# Nanobody substitutions against ribosomal protein uL18

The target was large ribosomal subunit protein uL18.

Target sequence: MKIASRKSRRNLRHKRVRKQVNGSSSRPRLSVFKSSRHIYAQIIDDDNMTTLVSASSLTPKVKEMLAEDSSGKIGIANAVGKHLGELALAKGVKEVSFDRGGYTFHGRVKSLAEGAREAGLVF

Starting nanobody (VHH), numbered sequentially along the chain: EVQLVESGGGLVQPGRSLTLSCAASGSSDPFNVMGWYRQAPGKQRELVAAINERYTKYADSVKGRFTISRDNAKNSIYLQMNSLRPEDTALYYCARWQLSNTDYKYWGQGTQVTVSS

The predicted pose of the binder on its target:
């Protein structure tokens, strides 16, 4: 059946595109989610199912970081990444596995990663 | 305010199956952990299963018998409980972690599961 075959192949391709990035307590997962206006990130220990730290464009501290520098969505994403990294280091987390969550590594996602590295995270 | 409504509990015989549902409503973070806890009489509330945007975790006592799943479009999670045992008898709570403060959870009122002959 042509329709069933196309649907089956699409489902298979979707599964294969997902990279396996598992966050442990020693190397937790940095996960990103974005909408049209906001970007969110968290650092997750998947083995214990705990979020160690989180930050977003709505976080008050991130808004303070941007009060004098309206850099648009790219600058906001960088500030989110930098703040997330600062929170992570304060909790003793330095090494993470970056999970781009199906997004292409560019634009806001890349800028967030750059901010996190600028703060001192290794990945 | 996040509101969680559980359903699907009941009285069943050992070895049978139930599916619990939890629908979330109200304003919430778009990126969160949800899960099921249970509390038997005289015991502490314990984690049964949890799901984040990618992975699941189960208590050892339910691995291989219970399956947690999520439907983001319906803002809901489910717990498929197979091969039920009398020790699974408990009040089952849906929980949702608050992303901005992961020490806080929103809780439902619970749905009773009783496994008895």
């Amino acid at each position: 059946m042509k329709i069933a075959s196309r649907k089956s192949r699409r489902n298979l391709r979707h599964k294969r595109v997902r990279k396996q990035v598992n966050g442990s307590s020693s190397r937790p997962r940095l996960s990103v989610f974005k909408s049209s206006r906001h970007i969110y990130a968290q650092i997750i220990d998947d083995d214990n199912m705990t979020t160690l730290v989180s930050a977003s464009s709505l976080t008050p501290k991130v808004k303070e970081m941007l009060a004098e520098d309206s850099s648009g969505k790219i600058g906001i994403a960088n500030a989110v990444g930098k703040h997330l990294g600062e929170l992570a280091l304060a909790k003793g987390v330095k090494e993470v596995s970056f999970d781009r969550g199906g997004y292409t590594f560019h634009g806001r996602v890349k800028s967030l990663a750059e901010g996190a590295r600028e703060a001192g995270l290794v990945f | 305010e996040v509101q969680l409504v559980e359903s699907g509990g009941g009285l069943v015989q050992p070895g049978r199956s139930l599916t619990l549902s939890c629908a979330a409503s109200g304003s919430s973070d778009p990126f969160n952990v949800m899960g099921w806890y249970r509390q038997a009489p005289g015991k502490q509330r314990e984690l049964v299963a949890a799901i984040n945007e990618r992975y699941t975790k189960y208590a050892d006592s339910v691995k291989g018998r219970f399956t947690i799943s999520r439907d983001n479009a319906k803002n809901s999670i489910y717990l498929q409980m197979n091969s039920l045992r009398p020790e699974d008898t408990a009040l089952y709570y849906c929980a949702r972690w608050q992303l901005s403060n992961t020490d806080y959870k929103y809780w439902g009122q619970g749905t009773q599961v009783t496994v008895s002959s």

All structures and binding effects described here were computed, and none was measured.

## Mutant 1: Y55R

Y55R in CDR2 sharply decreased predicted affinity relative to the starting design, the first incumbent. The tyrosine had hydrogen-bonded to the backbone of target V21 and rested against target N22, R29 and D46. With arginine, the complex could not be modelled reliably. Losing the ring and bringing a positive charge near target R29 may both have contributed.

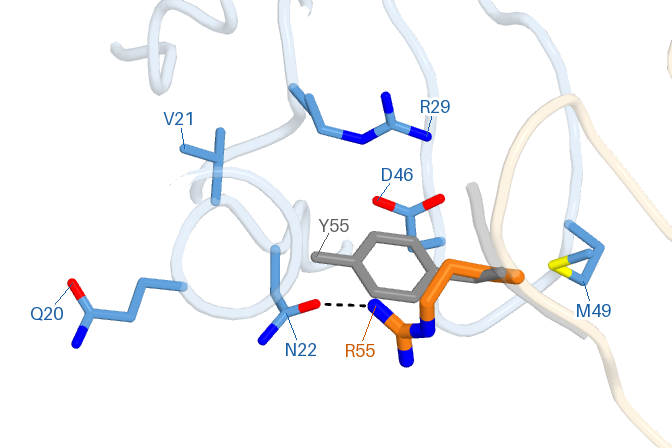
Y55R, with the old side chain gray, the new one orange and target residues, including V21, N22, R29 and D46, blue. Only one of the repeated predictions is pictured each time, with dashes for its possible hydrogen bonds; the description keeps to bonds found in a majority of the models.

## Mutant 2: R54P and Y55R

Combining R54P with Y55R in CDR2 left predicted affinity essentially unchanged, and the incumbent stayed. Binder R54 had formed a salt bridge with target D99 while lying near the like charge of target R29, whereas proline only grazed target Q20. The nanobody shifted, and its R55 paired with target D46 and D99, keeping the backbone bond to V21. One arginine may thus have stood in for the other.

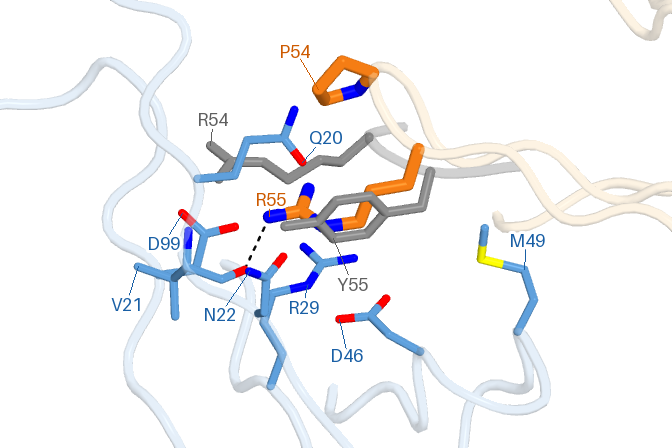
R54P and Y55R with target Q20, V21, R29, D46 and D99.

## Mutant 3: R54P

R54P alone was predicted to impair binding severely. It removed the salt bridge to target D99, and no dependable binding mode emerged. Comparison with mutant 2 suggested that this background tolerated the proline only when binder R55 supplied a replacement charge.

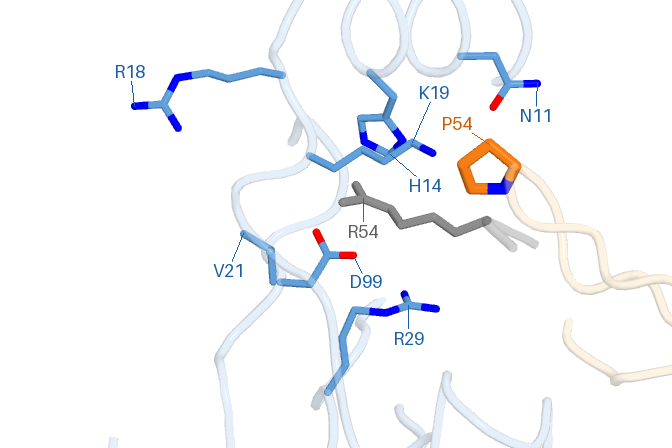
R54P with target R18, V21, R29 and D99.

## Mutant 4: F31H

With F31H in CDR1, predicted affinity decreased. The phenylalanine had lain against S31, F33 and Q42 on the target's strands. The histidine mutant could not be placed with certainty, but a smaller, more polar ring plausibly suited this partly aromatic patch less well.

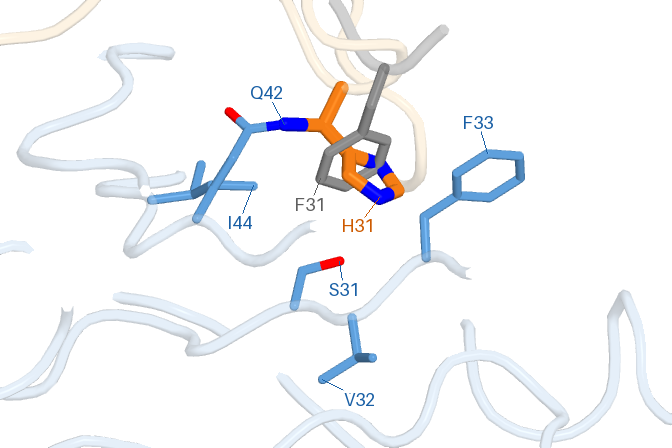
F31H beside target S31, F33 and Q42.

## Mutant 5: E53D and R54P

The CDR2 pair E53D and R54P produced a large decrease in predicted affinity. Binder E53 had made a salt bridge with target R29 and a hydrogen bond to target S31. Aspartate kept the charge with less reach, but the model was too uncertain to show its contacts. R54P had already been very damaging alone, so the effect of E53D remained unknown.

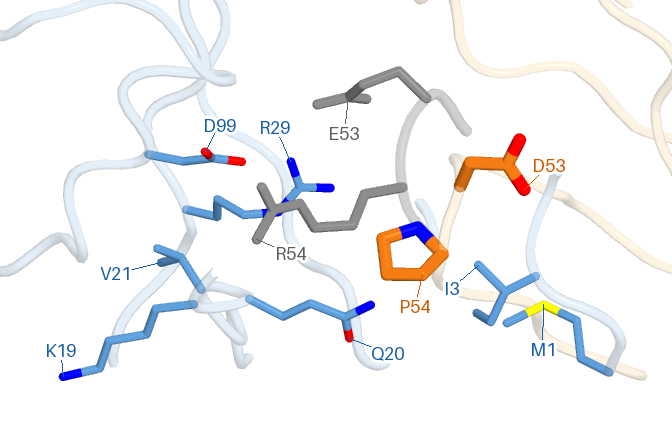
E53D and R54P with target Q20, V21, R29 and D99.

## Mutant 6: F31M and R54Q

F31M in CDR1 and R54Q in CDR2 were together predicted to impair binding greatly. A flexible chain replaced the ring beside target F33, and a neutral amide replaced the charged partner of target D99. No trustworthy complex resulted, and the two effects could not be separated.

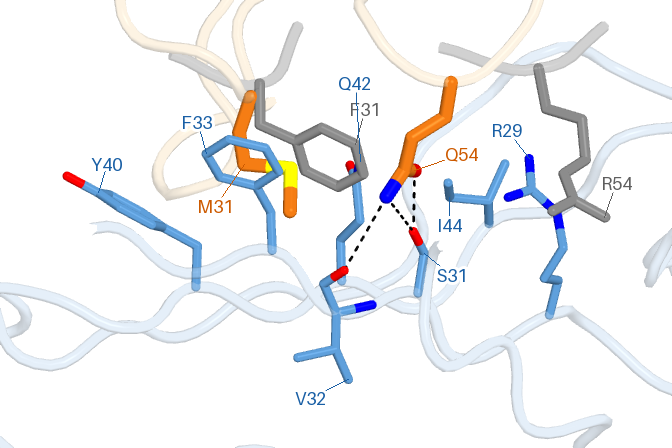
F31M and R54Q with target R29, S31, F33 and Q42.

## Mutant 7: Y55I and S100E

Predicted affinity decreased steeply with Y55I in CDR2 and S100E in CDR3. Isoleucine could not reproduce the tyrosine's side-chain hydrogen bond to the backbone of target V21, while binder S100 had no persistent contact to lose. The mutant's placement was unresolved, so harm from the added negative charge could not be excluded.

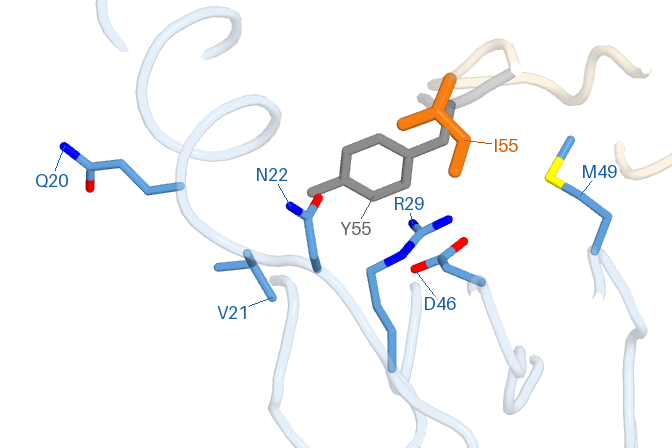
Y55I among target V21, N22, R29 and D46.

## Mutant 8: F31V and R54Y

Pairing F31V with R54Y greatly decreased predicted affinity. Valine offered less surface to target S31, F33 and Q42, and tyrosine lacked the charge for a salt bridge with target D99. Either loss could have mattered, and there was no reliable structure to distinguish them.

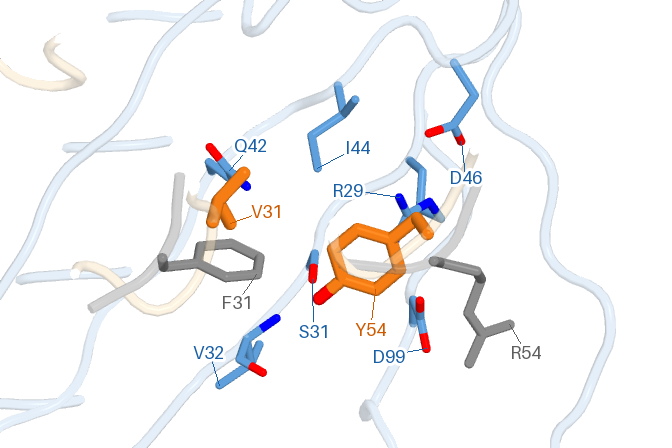
F31V and R54Y laid onto the earlier design's pose, with target R29, S31, Q42 and D99.

## Mutant 9: F31L

F31L made no appreciable difference to predicted affinity and was not adopted. Leucine did not maintain the ring's contacts with target S31, F33 and Q42, but binder D29 came to rest against target Y40, perhaps compensating. Set beside F31H, this suggested that hydrophobic character mattered more than aromaticity at binder position 31.

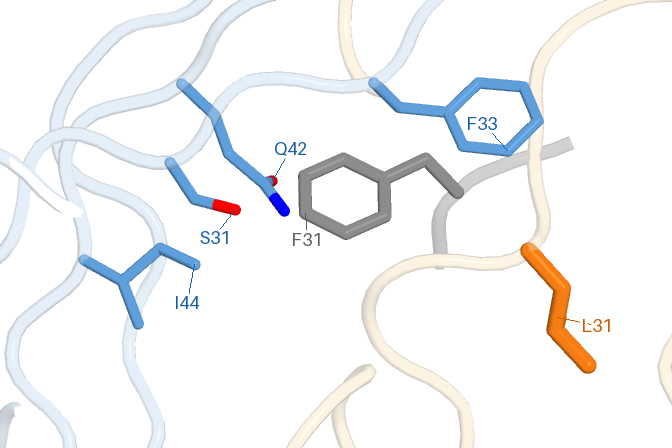
F31L with target S31, F33, Q42 and I44.

## Mutant 10: N32S and N52W

N32S in CDR1 with N52W in CDR2 was predicted to improve binding, and this mutant became the incumbent. Tryptophan preserved the asparagine's hydrogen bond to target D46 and its contact with target M49, and added packing against D46. An indole offers both a hydrogen-bond donor and a broad nonpolar face, which may suit neighbouring acid and methionine side chains. Binder position 32 had no lasting contact before or after, although an indirect contribution remained possible.

Elsewhere, binder F31 reached target A41 and binder E53 hydrogen-bonded to target Q42. Losses included the bond from binder K57 to the backbone of target D47.

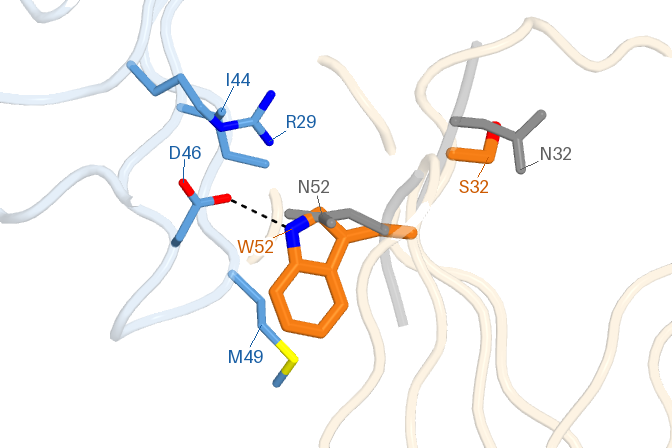
N32S and N52W with target R29, I44, D46 and M49.

## Mutant 11: R54P and Y55R

On the new incumbent, R54P with Y55R decreased predicted affinity drastically. The substitutions removed the arginine paired with target D99 and the ring lying against target Q20 and R29, and no credible arrangement replaced them. The same pair had been neutral in mutant 2, and the contacts did not explain the difference.

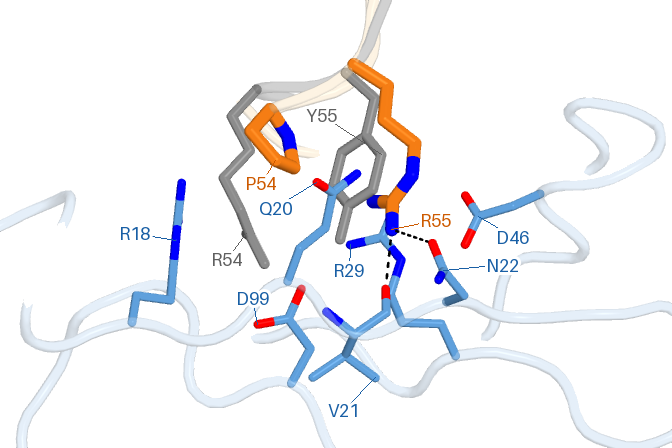
R54P and Y55R beside target Q20, V21, R29, D46 and D99.

## Mutant 12: V33A and E53G

Predicted affinity increased with V33A in CDR1 and E53G in CDR2, and both were carried forward. Binder V33 had touched target M49. Binder E53 had bonded to target R29, S31 and Q42, but had also sat near the like charge of target D99. Neither smaller residue kept a regular contact.

The nanobody repositioned, and L99 in its CDR3 gained packing on target I44 and M49 and a backbone hydrogen bond to target T50, while giving up packing on T51. Binder R54 also no longer lay close to target R29. Better CDR3 seating and reduced repulsion may have outweighed the lost bonds, though neither substitution was tested alone.

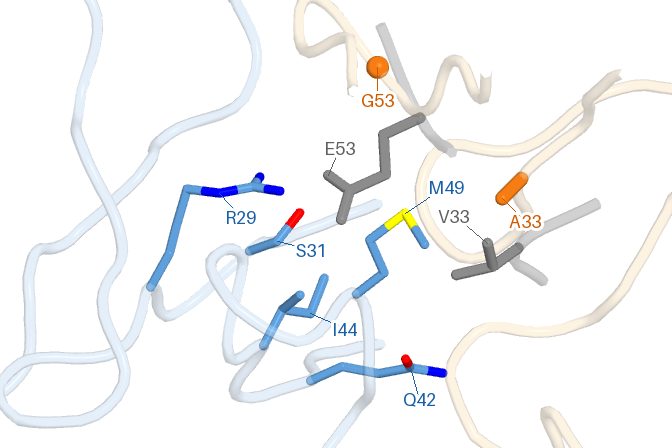
V33A and E53G with target R29, S31, Q42, I44 and M49.

## Mutant 13: A50R and L99F

A50R in CDR2 plus L99F in CDR3 was predicted to impair binding heavily. Binder A50 had just brushed target M49, while binder L99 had fitted against target I44, M49 and T50. Both replacements were bulkier and one was charged, so crowding of this nonpolar patch was plausible, but the mutant's geometry was too uncertain to confirm it.

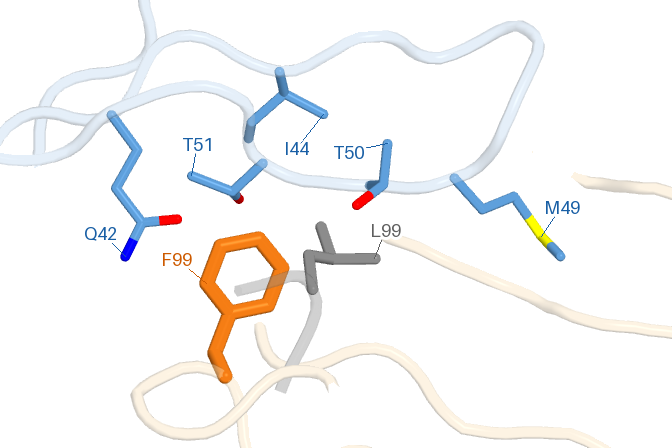
L99F laid onto the earlier design's pose, with target I44, M49, T50 and T51.

## Mutant 14: Y55D and K57L

Y55D and K57L, both in CDR2, brought a steep decrease in predicted affinity. The incumbent's Y55 had lain against target Q20, V21 and R29, hydrogen-bonding to R29 and the V21 backbone, while its K57 had leaned on target M49. No convincing complex was obtained. Aspartate may have been too short for the tyrosine's contacts and repelled by target D46, but its effect was not isolated from that of K57L.

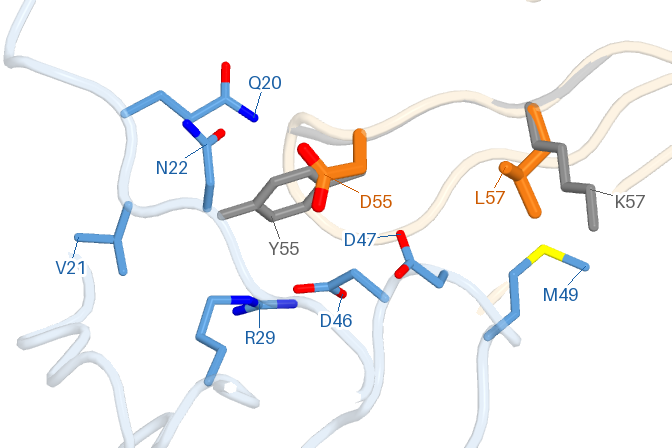
Y55D and K57L laid onto the earlier design's pose, with target V21, R29, D46 and M49.

## Mutant 15: Y55R

Y55R, now on the background carrying N32S, V33A, N52W and E53G, increased predicted affinity and gave a new incumbent. Arginine retained the hydrogen bond to the backbone of target V21 and the packing on target R29, and added a salt bridge and packing with target D46. That attraction apparently outweighed the like charge of R29.

The same substitution had been very harmful in mutant 1. The repositioning in mutant 12, which separated binder R54 from target R29, may have made another positive charge easier to accommodate.

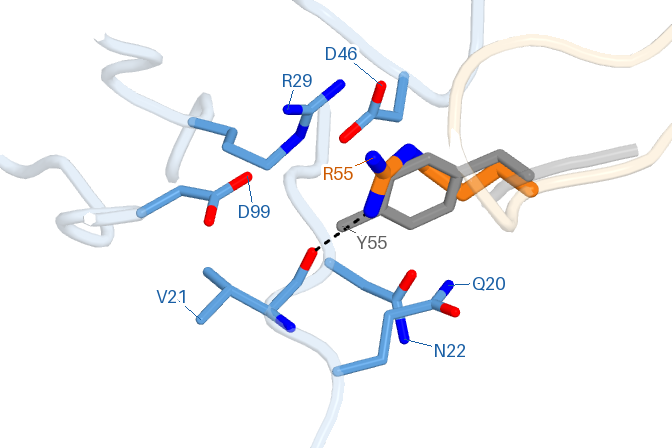
Y55R with target V21, R29, D46 and D99.

## Mutant 16: L99I and S100R

The CDR3 substitutions L99I and S100R were predicted to impair binding severely, and the incumbent stood. Isoleucine touched target T50 and T51 but lost the leucine's backbone hydrogen bonds to them, along with its packing on target I44 and M49. Binder R100 kept the serine's contact with target T51 and reached Q42, while binder R55 lost its salt bridge to target D46. Branching next to the backbone may have unseated position 99, although the larger neighbour could also have been responsible.

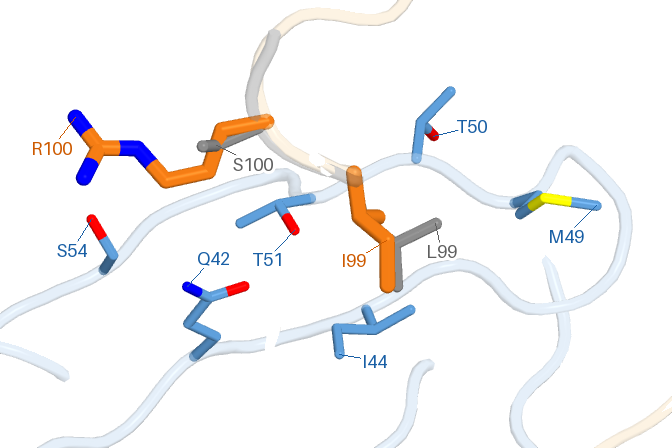
L99I and S100R with target Q42, I44, M49, T50 and T51.

## The resulting design

Mutant 15 was the best overall, carrying N32S, V33A, N52W, E53G and Y55R. Its predicted affinity was far above that of the starting design, and its interface was modelled with confidence.

Final sequence: EVQLVESGGGLVQPGRSLTLSCAASGSSDPFSAMGWYRQAPGKQRELVAAIWGRRTKYADSVKGRFTISRDNAKNSIYLQMNSLRPEDTALYYCARWQLSNTDYKYWGQGTQVTVSS

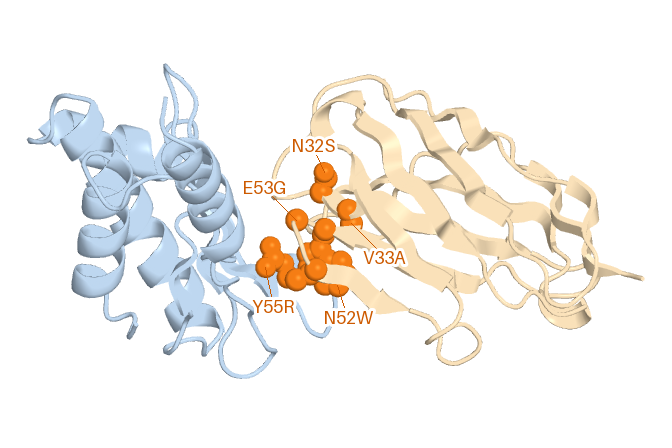
The whole final complex, with the target pale blue, the binder pale orange and side chains that differ from the start as orange spheres.

## What the target wanted from a binder

The predictions favored nonpolar cover for the target's strands. Binder P30 and F31 lay on target F33, with F31 extending to S31, Y40, A41 and Q42; leucine was tolerated at position 31, whereas histidine was unfavorable. Binder A50, W52, K57 and L99 surrounded target M49, and L99 also covered target I44 while its backbone bonded to T50 and T51.

Near the target's loops, the predictions favored large hydrogen-bond donors: tryptophan at binder position 52 for target D46, and arginine at 55 for D46 and the V21 backbone. That arginine helped only in the design with small residues at binder positions 33 and 53, so its value depended on the background.

The predictions disfavored the double mutants that replaced binder L99 while adding arginine at 50 or 100, and those with isoleucine or aspartate at 55. Replacing binder R54 was also best avoided: although it made no steady contact in the final model, every mutant lacking it fared far worse except mutant 2, in which R55 took over the salt bridge to target D99.